# Substitutions in a nanobody against a putative antidote protein

The target was a putative addiction module antidote protein from Alphaproteobacteria.

Target sequence: MPIKTTKWNLEEHFTTPESQRALLDDALETGDAGHIANAIGIIARARGITEVAEQAGVTRMALYKGLTKDGDPKLSTVLGVLEALGYKLTAKAA

Starting nanobody: QVQLVESGGGLVQAGGSLRLSCAASGSFFVILNSGWYRQAPGKERELVAAITLERITKYADSVKGRFTISRDNAKNTVYLQMNSLKPEDTAVYYCNFDIVLEEGDEYYDADYWGKGTPVTVSS

Both chains are numbered sequentially, without an antibody numbering scheme. The site spanned the target's N-terminal loop, including Lys7 and Trp8, a helix bearing Asn38, Ile42 and Arg45, and the stretch from Arg60 to Asp70. The binder met it with all three CDRs and some framework.

Every structure and binding outcome here was computed, and none was measured. Each variant was built from, and compared with, the working design, meaning the best so far.

## N33L and I56Y

Together, N33L and I56Y were predicted to be severely damaging. In CDR1, Asn33 had hydrogen-bonded to target Arg45, while Ile56 in CDR2 lay against target Trp8, Phe14 and Ile42. Leucine cannot make that bond and tyrosine may have been too bulky, but no reliable pose emerged to test either idea.

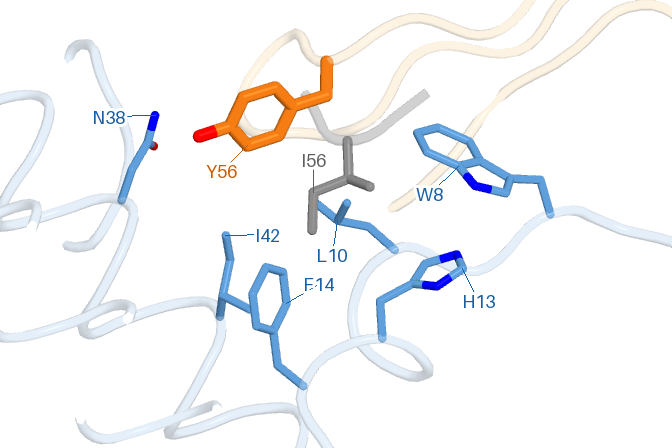
I56Y near target Trp8, Phe14 and Ile42, with the old side chain gray, the new one orange and target residues blue. In every panel, a dashed line is a polar contact in that particular model; the text follows the consensus of the predictions, so the two can differ.

## Y107E

Computed binding went up with Y107E in CDR3. Tyrosine had rested against target Arg60 and Met61. Glutamate hydrogen-bonded to the backbone of both and formed a salt bridge with Arg60, so a carboxylate seems to suit this positively charged spot. Binder Lys58 also gained a salt bridge to target Glu12. This became the working design.

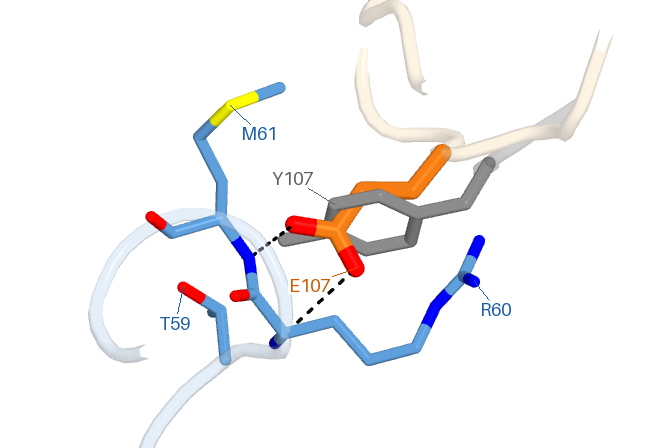
Y107E beside target Thr59, Arg60 and Met61.

## A50D and I56L

The CDR2 pair A50D and I56L lowered computed binding. Ala50 had sat against target Trp8, which aspartate only grazed. Ile56 had touched target His13, Phe14 and Ile42, whereas leucine scarcely reached the latter two. The Lys58 salt bridge also disappeared. A charge beside the tryptophan ring may have been unfavorable, though the effects cannot be separated.

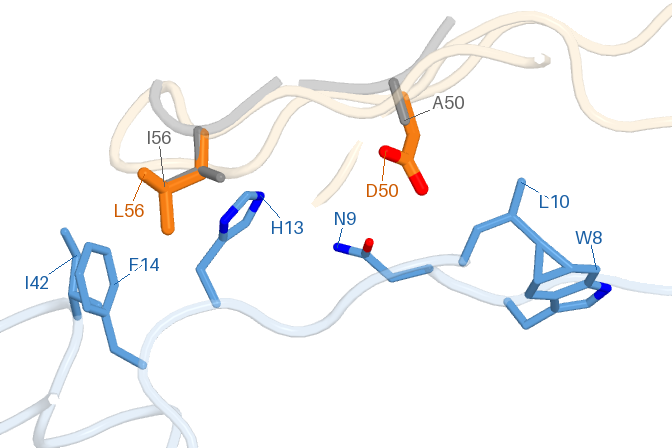
A50D and I56L near target Trp8, Phe14 and Ile42.

## T52V and L101I

With T52V and L101I, computed binding fell steeply, leaving no dependable pose. Thr52 in CDR2 had contacted target Trp8 and Leu10, and Leu101 in CDR3 had only brushed target Met61. These contacts do not explain so large a response to conservative substitutions.

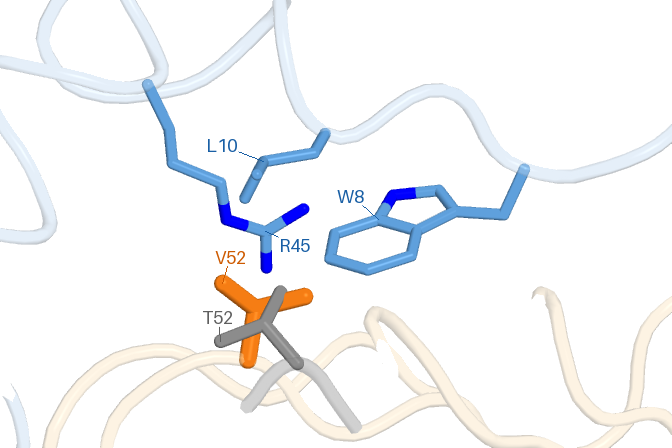
T52V, laid onto the earlier design's pose, near target Trp8 and Leu10.

## L32F and E54Q

Combining L32F in CDR1 with E54Q in CDR2 was predicted to be very damaging. Phe32 kept leucine's contact with target Tyr64 and also reached target Arg45. Gln54 retained the backbone hydrogen bond to target Asn38 and added a bond to the Leu67 backbone, but lost glutamate's Gly41 contact and Arg45 salt bridge. Giving up that bridge with little in return may have contributed.

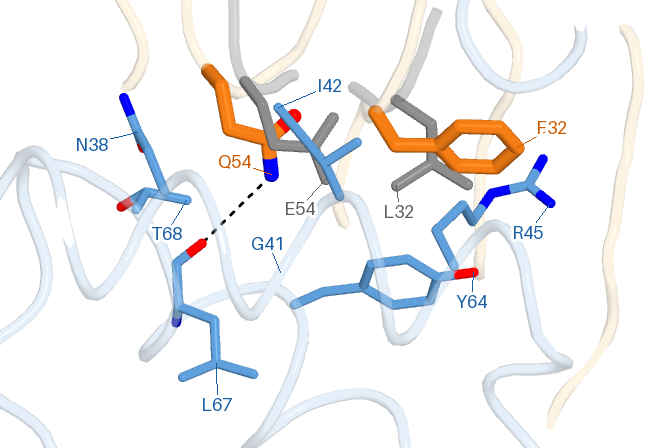
L32F and E54Q among target Asn38, Arg45, Tyr64 and Leu67.

## N33F

On its own, N33F sent computed binding down. Phenylalanine exchanged the hydrogen bond to target Arg45 for contact with target Trp8. The binder's Leu32 backbone picked up Arg45, but its Ala50 lost Trp8 and its Tyr37 lost target Lys7. In this setting, the ring apparently disturbed neighboring contacts.

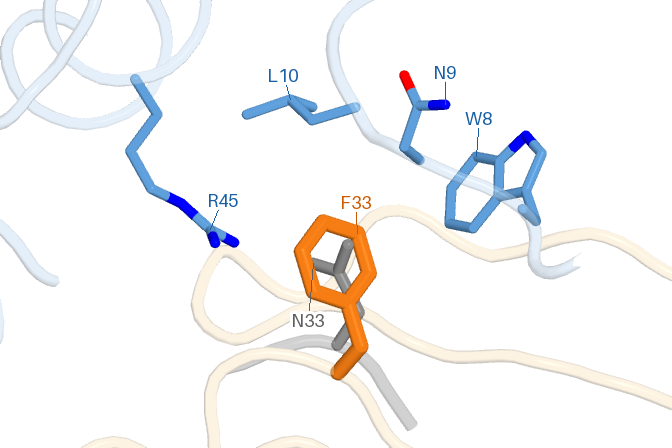
N33F near target Trp8, Leu10 and Arg45.

## I56K

I56K was predicted to be highly damaging, and the complex could not be modelled with confidence. Isoleucine had nestled against target His13, Phe14 and Ile42. Placing a charged amine on this largely nonpolar patch would probably be costly.

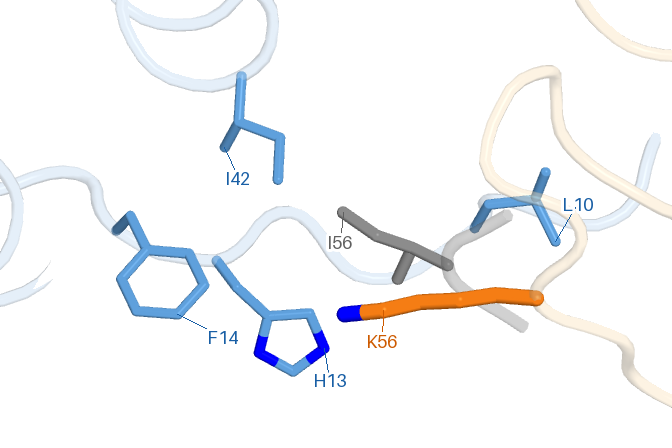
I56K beside target His13, Phe14 and Ile42.

## L32I and E54Y

The pairing of L32I and E54Y was predicted to be advantageous. Ile32 contacted target Tyr64, as leucine had. Tyr54 gave up the salt bridge but spread across target Asn38, Gly41, Ile42, Arg45 and Thr68, keeping the backbone bond to Asn38 and adding a hydrogen bond to the Gly41 backbone. Binder Asn33 lost its bond to Arg45.

A broad ring with a polar tip plausibly fits this helix surface well, although neither substitution was tested alone. Both entered the working design.

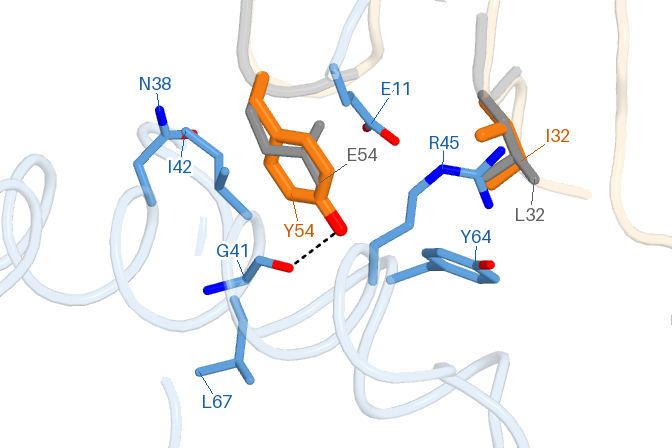
L32I and E54Y among target Asn38, Gly41, Ile42, Arg45 and Tyr64.

## I32F and T52H

Computed binding dropped sharply with I32F and T52H, and no credible pose remained. Ile32 had touched target Tyr64, and Thr52 target Leu10. Either new ring might have crowded its surroundings.

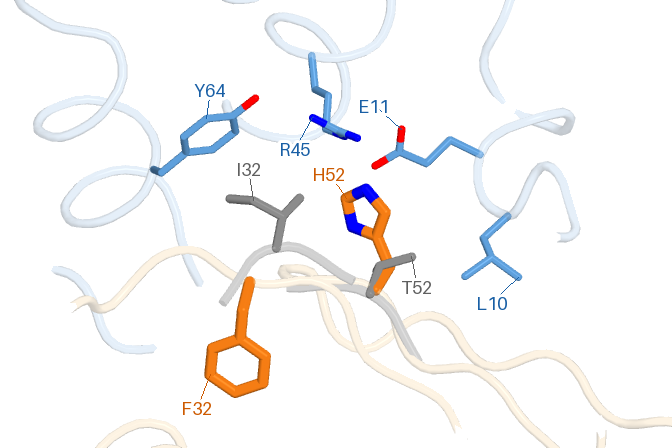
I32F and T52H, laid onto the earlier design's pose, near target Leu10 and Tyr64.

## Y54D and K58N

Y54D with K58N, both in CDR2, caused a large fall in computed binding. Asp54 formed a salt bridge with target Arg45 and touched Ile42, but lost tyrosine's hydrogen bonds and wider coverage. Asn58 traded lysine's bridge to target Glu12 for hydrogen bonds to the backbone of target Trp8 and Asn9. The new polar contacts apparently could not replace the old ones.

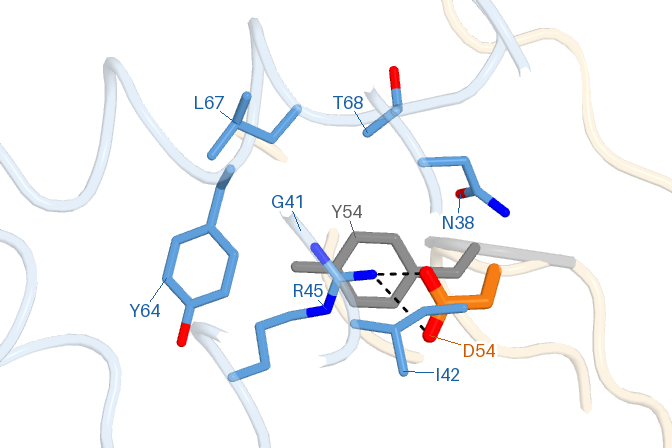
Y54D near target Asn38, Gly41, Ile42 and Arg45.

## I56L

Alone, I56L was predicted to be tolerated, with little change in binding. Isoleucine had by now been resting on target Ile42, while leucine leaned toward target Leu10, Glu11 and Phe14. One aliphatic side chain could seemingly stand in for another, which casts suspicion on A50D in the earlier pair, albeit in a different background. The working design kept isoleucine.

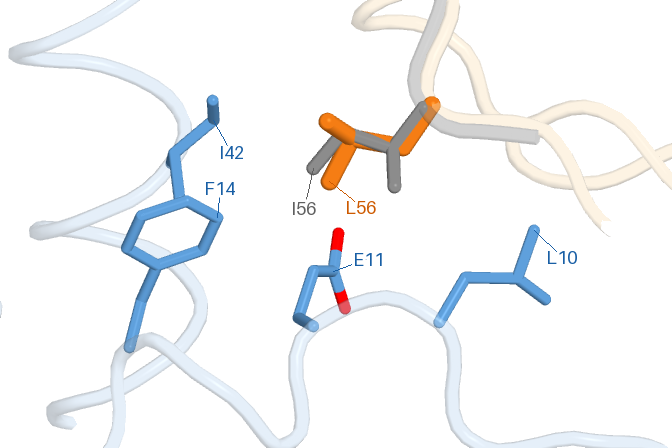
I56L among target Leu10, Glu11, Phe14 and Ile42.

## L53F and Y59E

L53F and Y59E in CDR2 were together predicted to be damaging. Phe53 met target Tyr64 and Thr68 just as leucine had, and Glu59 skimmed target Trp8 where tyrosine had made no lasting contact. However, binder Tyr54 lost its bonds to target Asn38 and Gly41, and binder Arg55 its salt bridge to target Asp70. New bonds to target Arg45 and Leu67 apparently did not compensate.

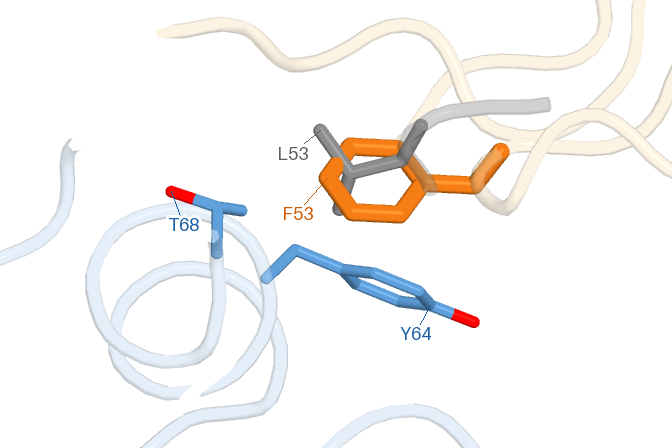
L53F beside target Tyr64 and Thr68.

## N33F and Y59V

When N33F was combined with Y59V, computed binding went up. Asn33 had been only marginally in touch with target Arg45, whereas Phe33 settled against target Lys7 and Leu10. Val59 made slight contact with target Trp8, which Tyr59 had not held. Binder Ala60 also reached Trp8, while Thr52 and Ile56 reached target Glu11.

Unlike in the earlier N33F variant, there was no Arg45 hydrogen bond left to lose. That may explain the reversal, but Y59V could also be responsible. Both were carried forward.

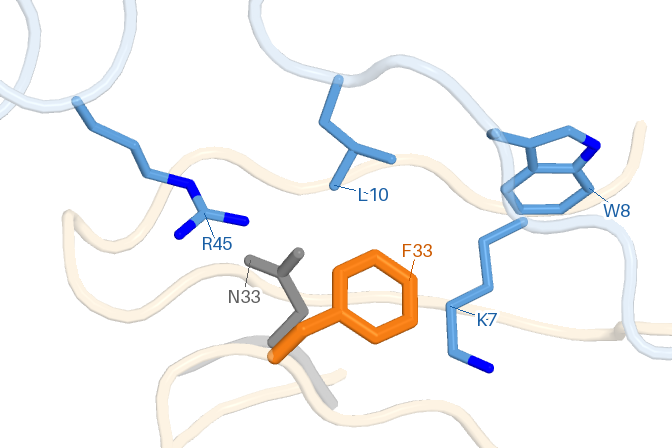
N33F among target Lys7, Trp8, Leu10 and Arg45.

## A50L and L53F

A50L plus L53F proved severely damaging in the prediction, which yielded no trustworthy pose. Ala50 had fitted against target Trp8 and Leu10, and Leu53 against target Tyr64 and Thr68. Both replacements added bulk, possibly more than these positions could hold.

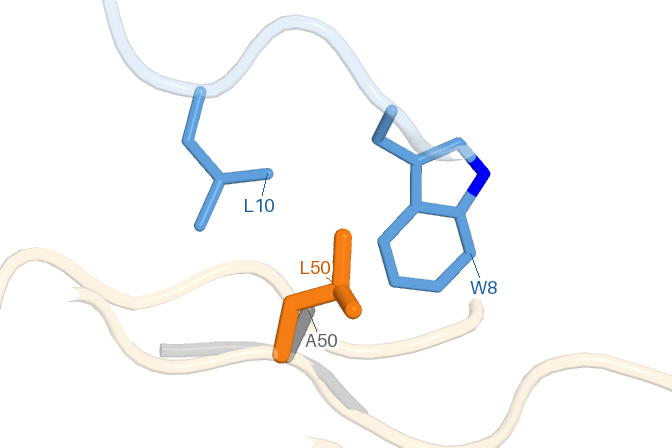
A50L, laid onto the earlier design's pose, beside target Trp8 and Leu10.

## Y54H and V100I

Computed binding plunged with Y54H and V100I, and the pose became uncertain. Tyr54 had covered the target helix from Asn38 to Arg45, while Val100 in CDR3 touched target Arg60 and Tyr64. Histidine may be too short to reproduce tyrosine's contacts, though the larger Ile100 could share the blame.

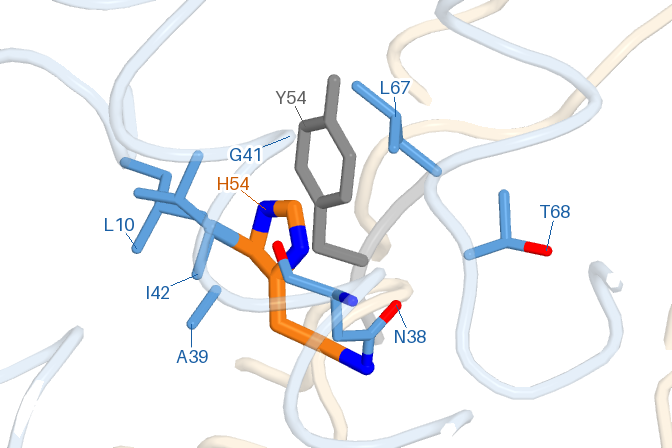
Y54H near target Asn38, Gly41, Ile42 and Thr68.

## I56T

The single substitution I56T reduced computed binding. Threonine kept contact with target Leu10 and hydrogen-bonded to Glu11, but lost isoleucine's hold on Phe14 and Ile42. Nonpolar coverage seems to matter more here than an added hydrogen bond.

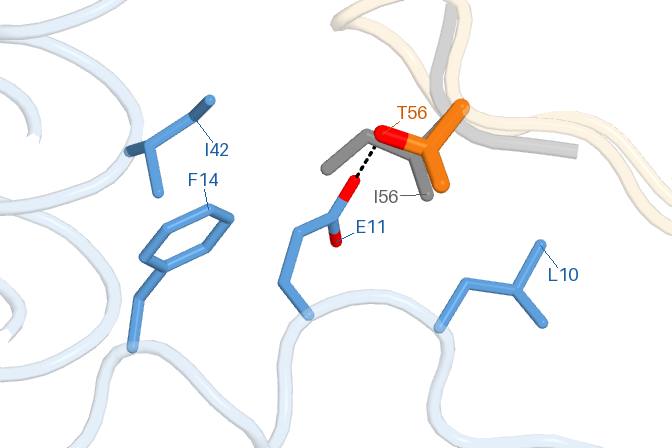
I56T among target Leu10, Glu11, Phe14 and Ile42.

## Y54D and I56T

Y54D together with I56T was predicted to be much more damaging. Asp54 again bridged to target Arg45, but gave up tyrosine's broad contact and sat near the like charge of target Glu11. Thr56 hydrogen-bonded to target Trp8 and left isoleucine's nonpolar patch. Since I56T alone cost less, aspartate probably deepened the loss.

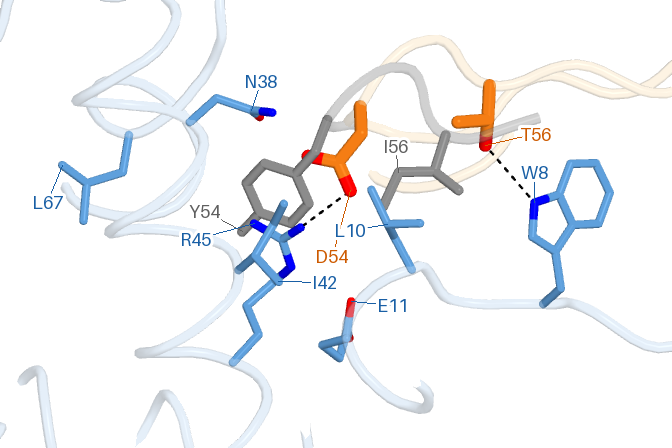
Y54D and I56T near target Trp8, Glu11, Ile42 and Arg45.

## I32M and D109N

With I32M and D109N, computed binding went far down. Met32 kept the contact with target Tyr64 and extended to Arg45. In CDR3, Asp109 had formed a salt bridge with target Arg60, whereas neutral asparagine found no stable partner. Losing that charge pair is a plausible cause, although methionine's part was not isolated.

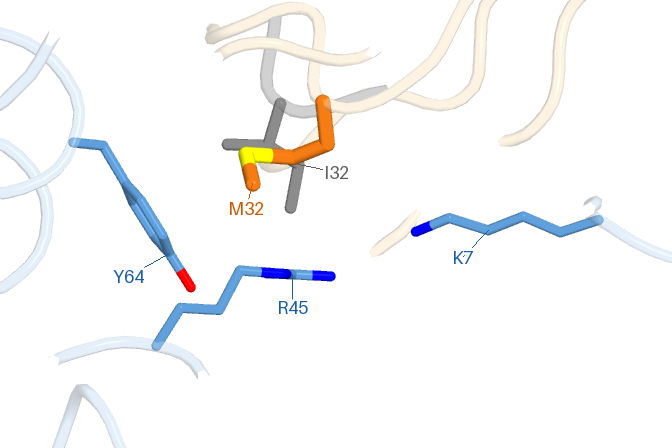
I32M near target Lys7, Arg45 and Tyr64.

## What this target wants

The best design carried L32I, N33F, E54Y, Y59V and Y107E. It was predicted to bind far better than the start, with a confidently modelled interface.

Final nanobody: QVQLVESGGGLVQAGGSLRLSCAASGSFFVIIFSGWYRQAPGKERELVAAITLYRITKVADSVKGRFTISRDNAKNTVYLQMNSLKPEDTAVYYCNFDIVLEEGDEEYDADYWGKGTPVTVSS

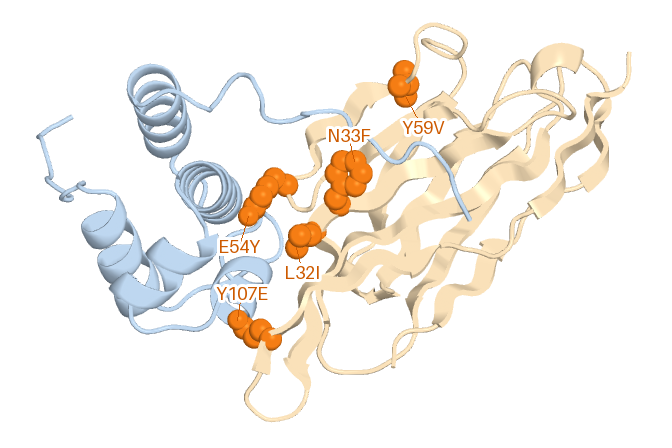
The final complex, with the target pale blue, the binder pale orange and side chains that differ from the start as orange spheres.

The predictions favor acidic residues at binder positions 107 and 109, facing target Arg60, and an aliphatic side chain at 56, isoleucine or leucine, near target Leu10, Phe14 and Ile42. These preferences have single-substitution support at 107 and 56. Paired variants point to tyrosine at 54 across the target helix, compact Ala50 and Thr52 beside the N-terminal loop, and Ile32 and Leu53 against target Tyr64. Phe33 was favored only in the later background, alongside Val59. The untested salt bridges from binder Asp98 to target Lys7 and binder Arg55 to target Asp70 also remained in the final model.

The predictions argue against lysine or threonine at 56 and, less directly, against replacing Tyr54 with a smaller polar residue, neutralizing Asp109, or enlarging positions 32, 50, 52 and 53.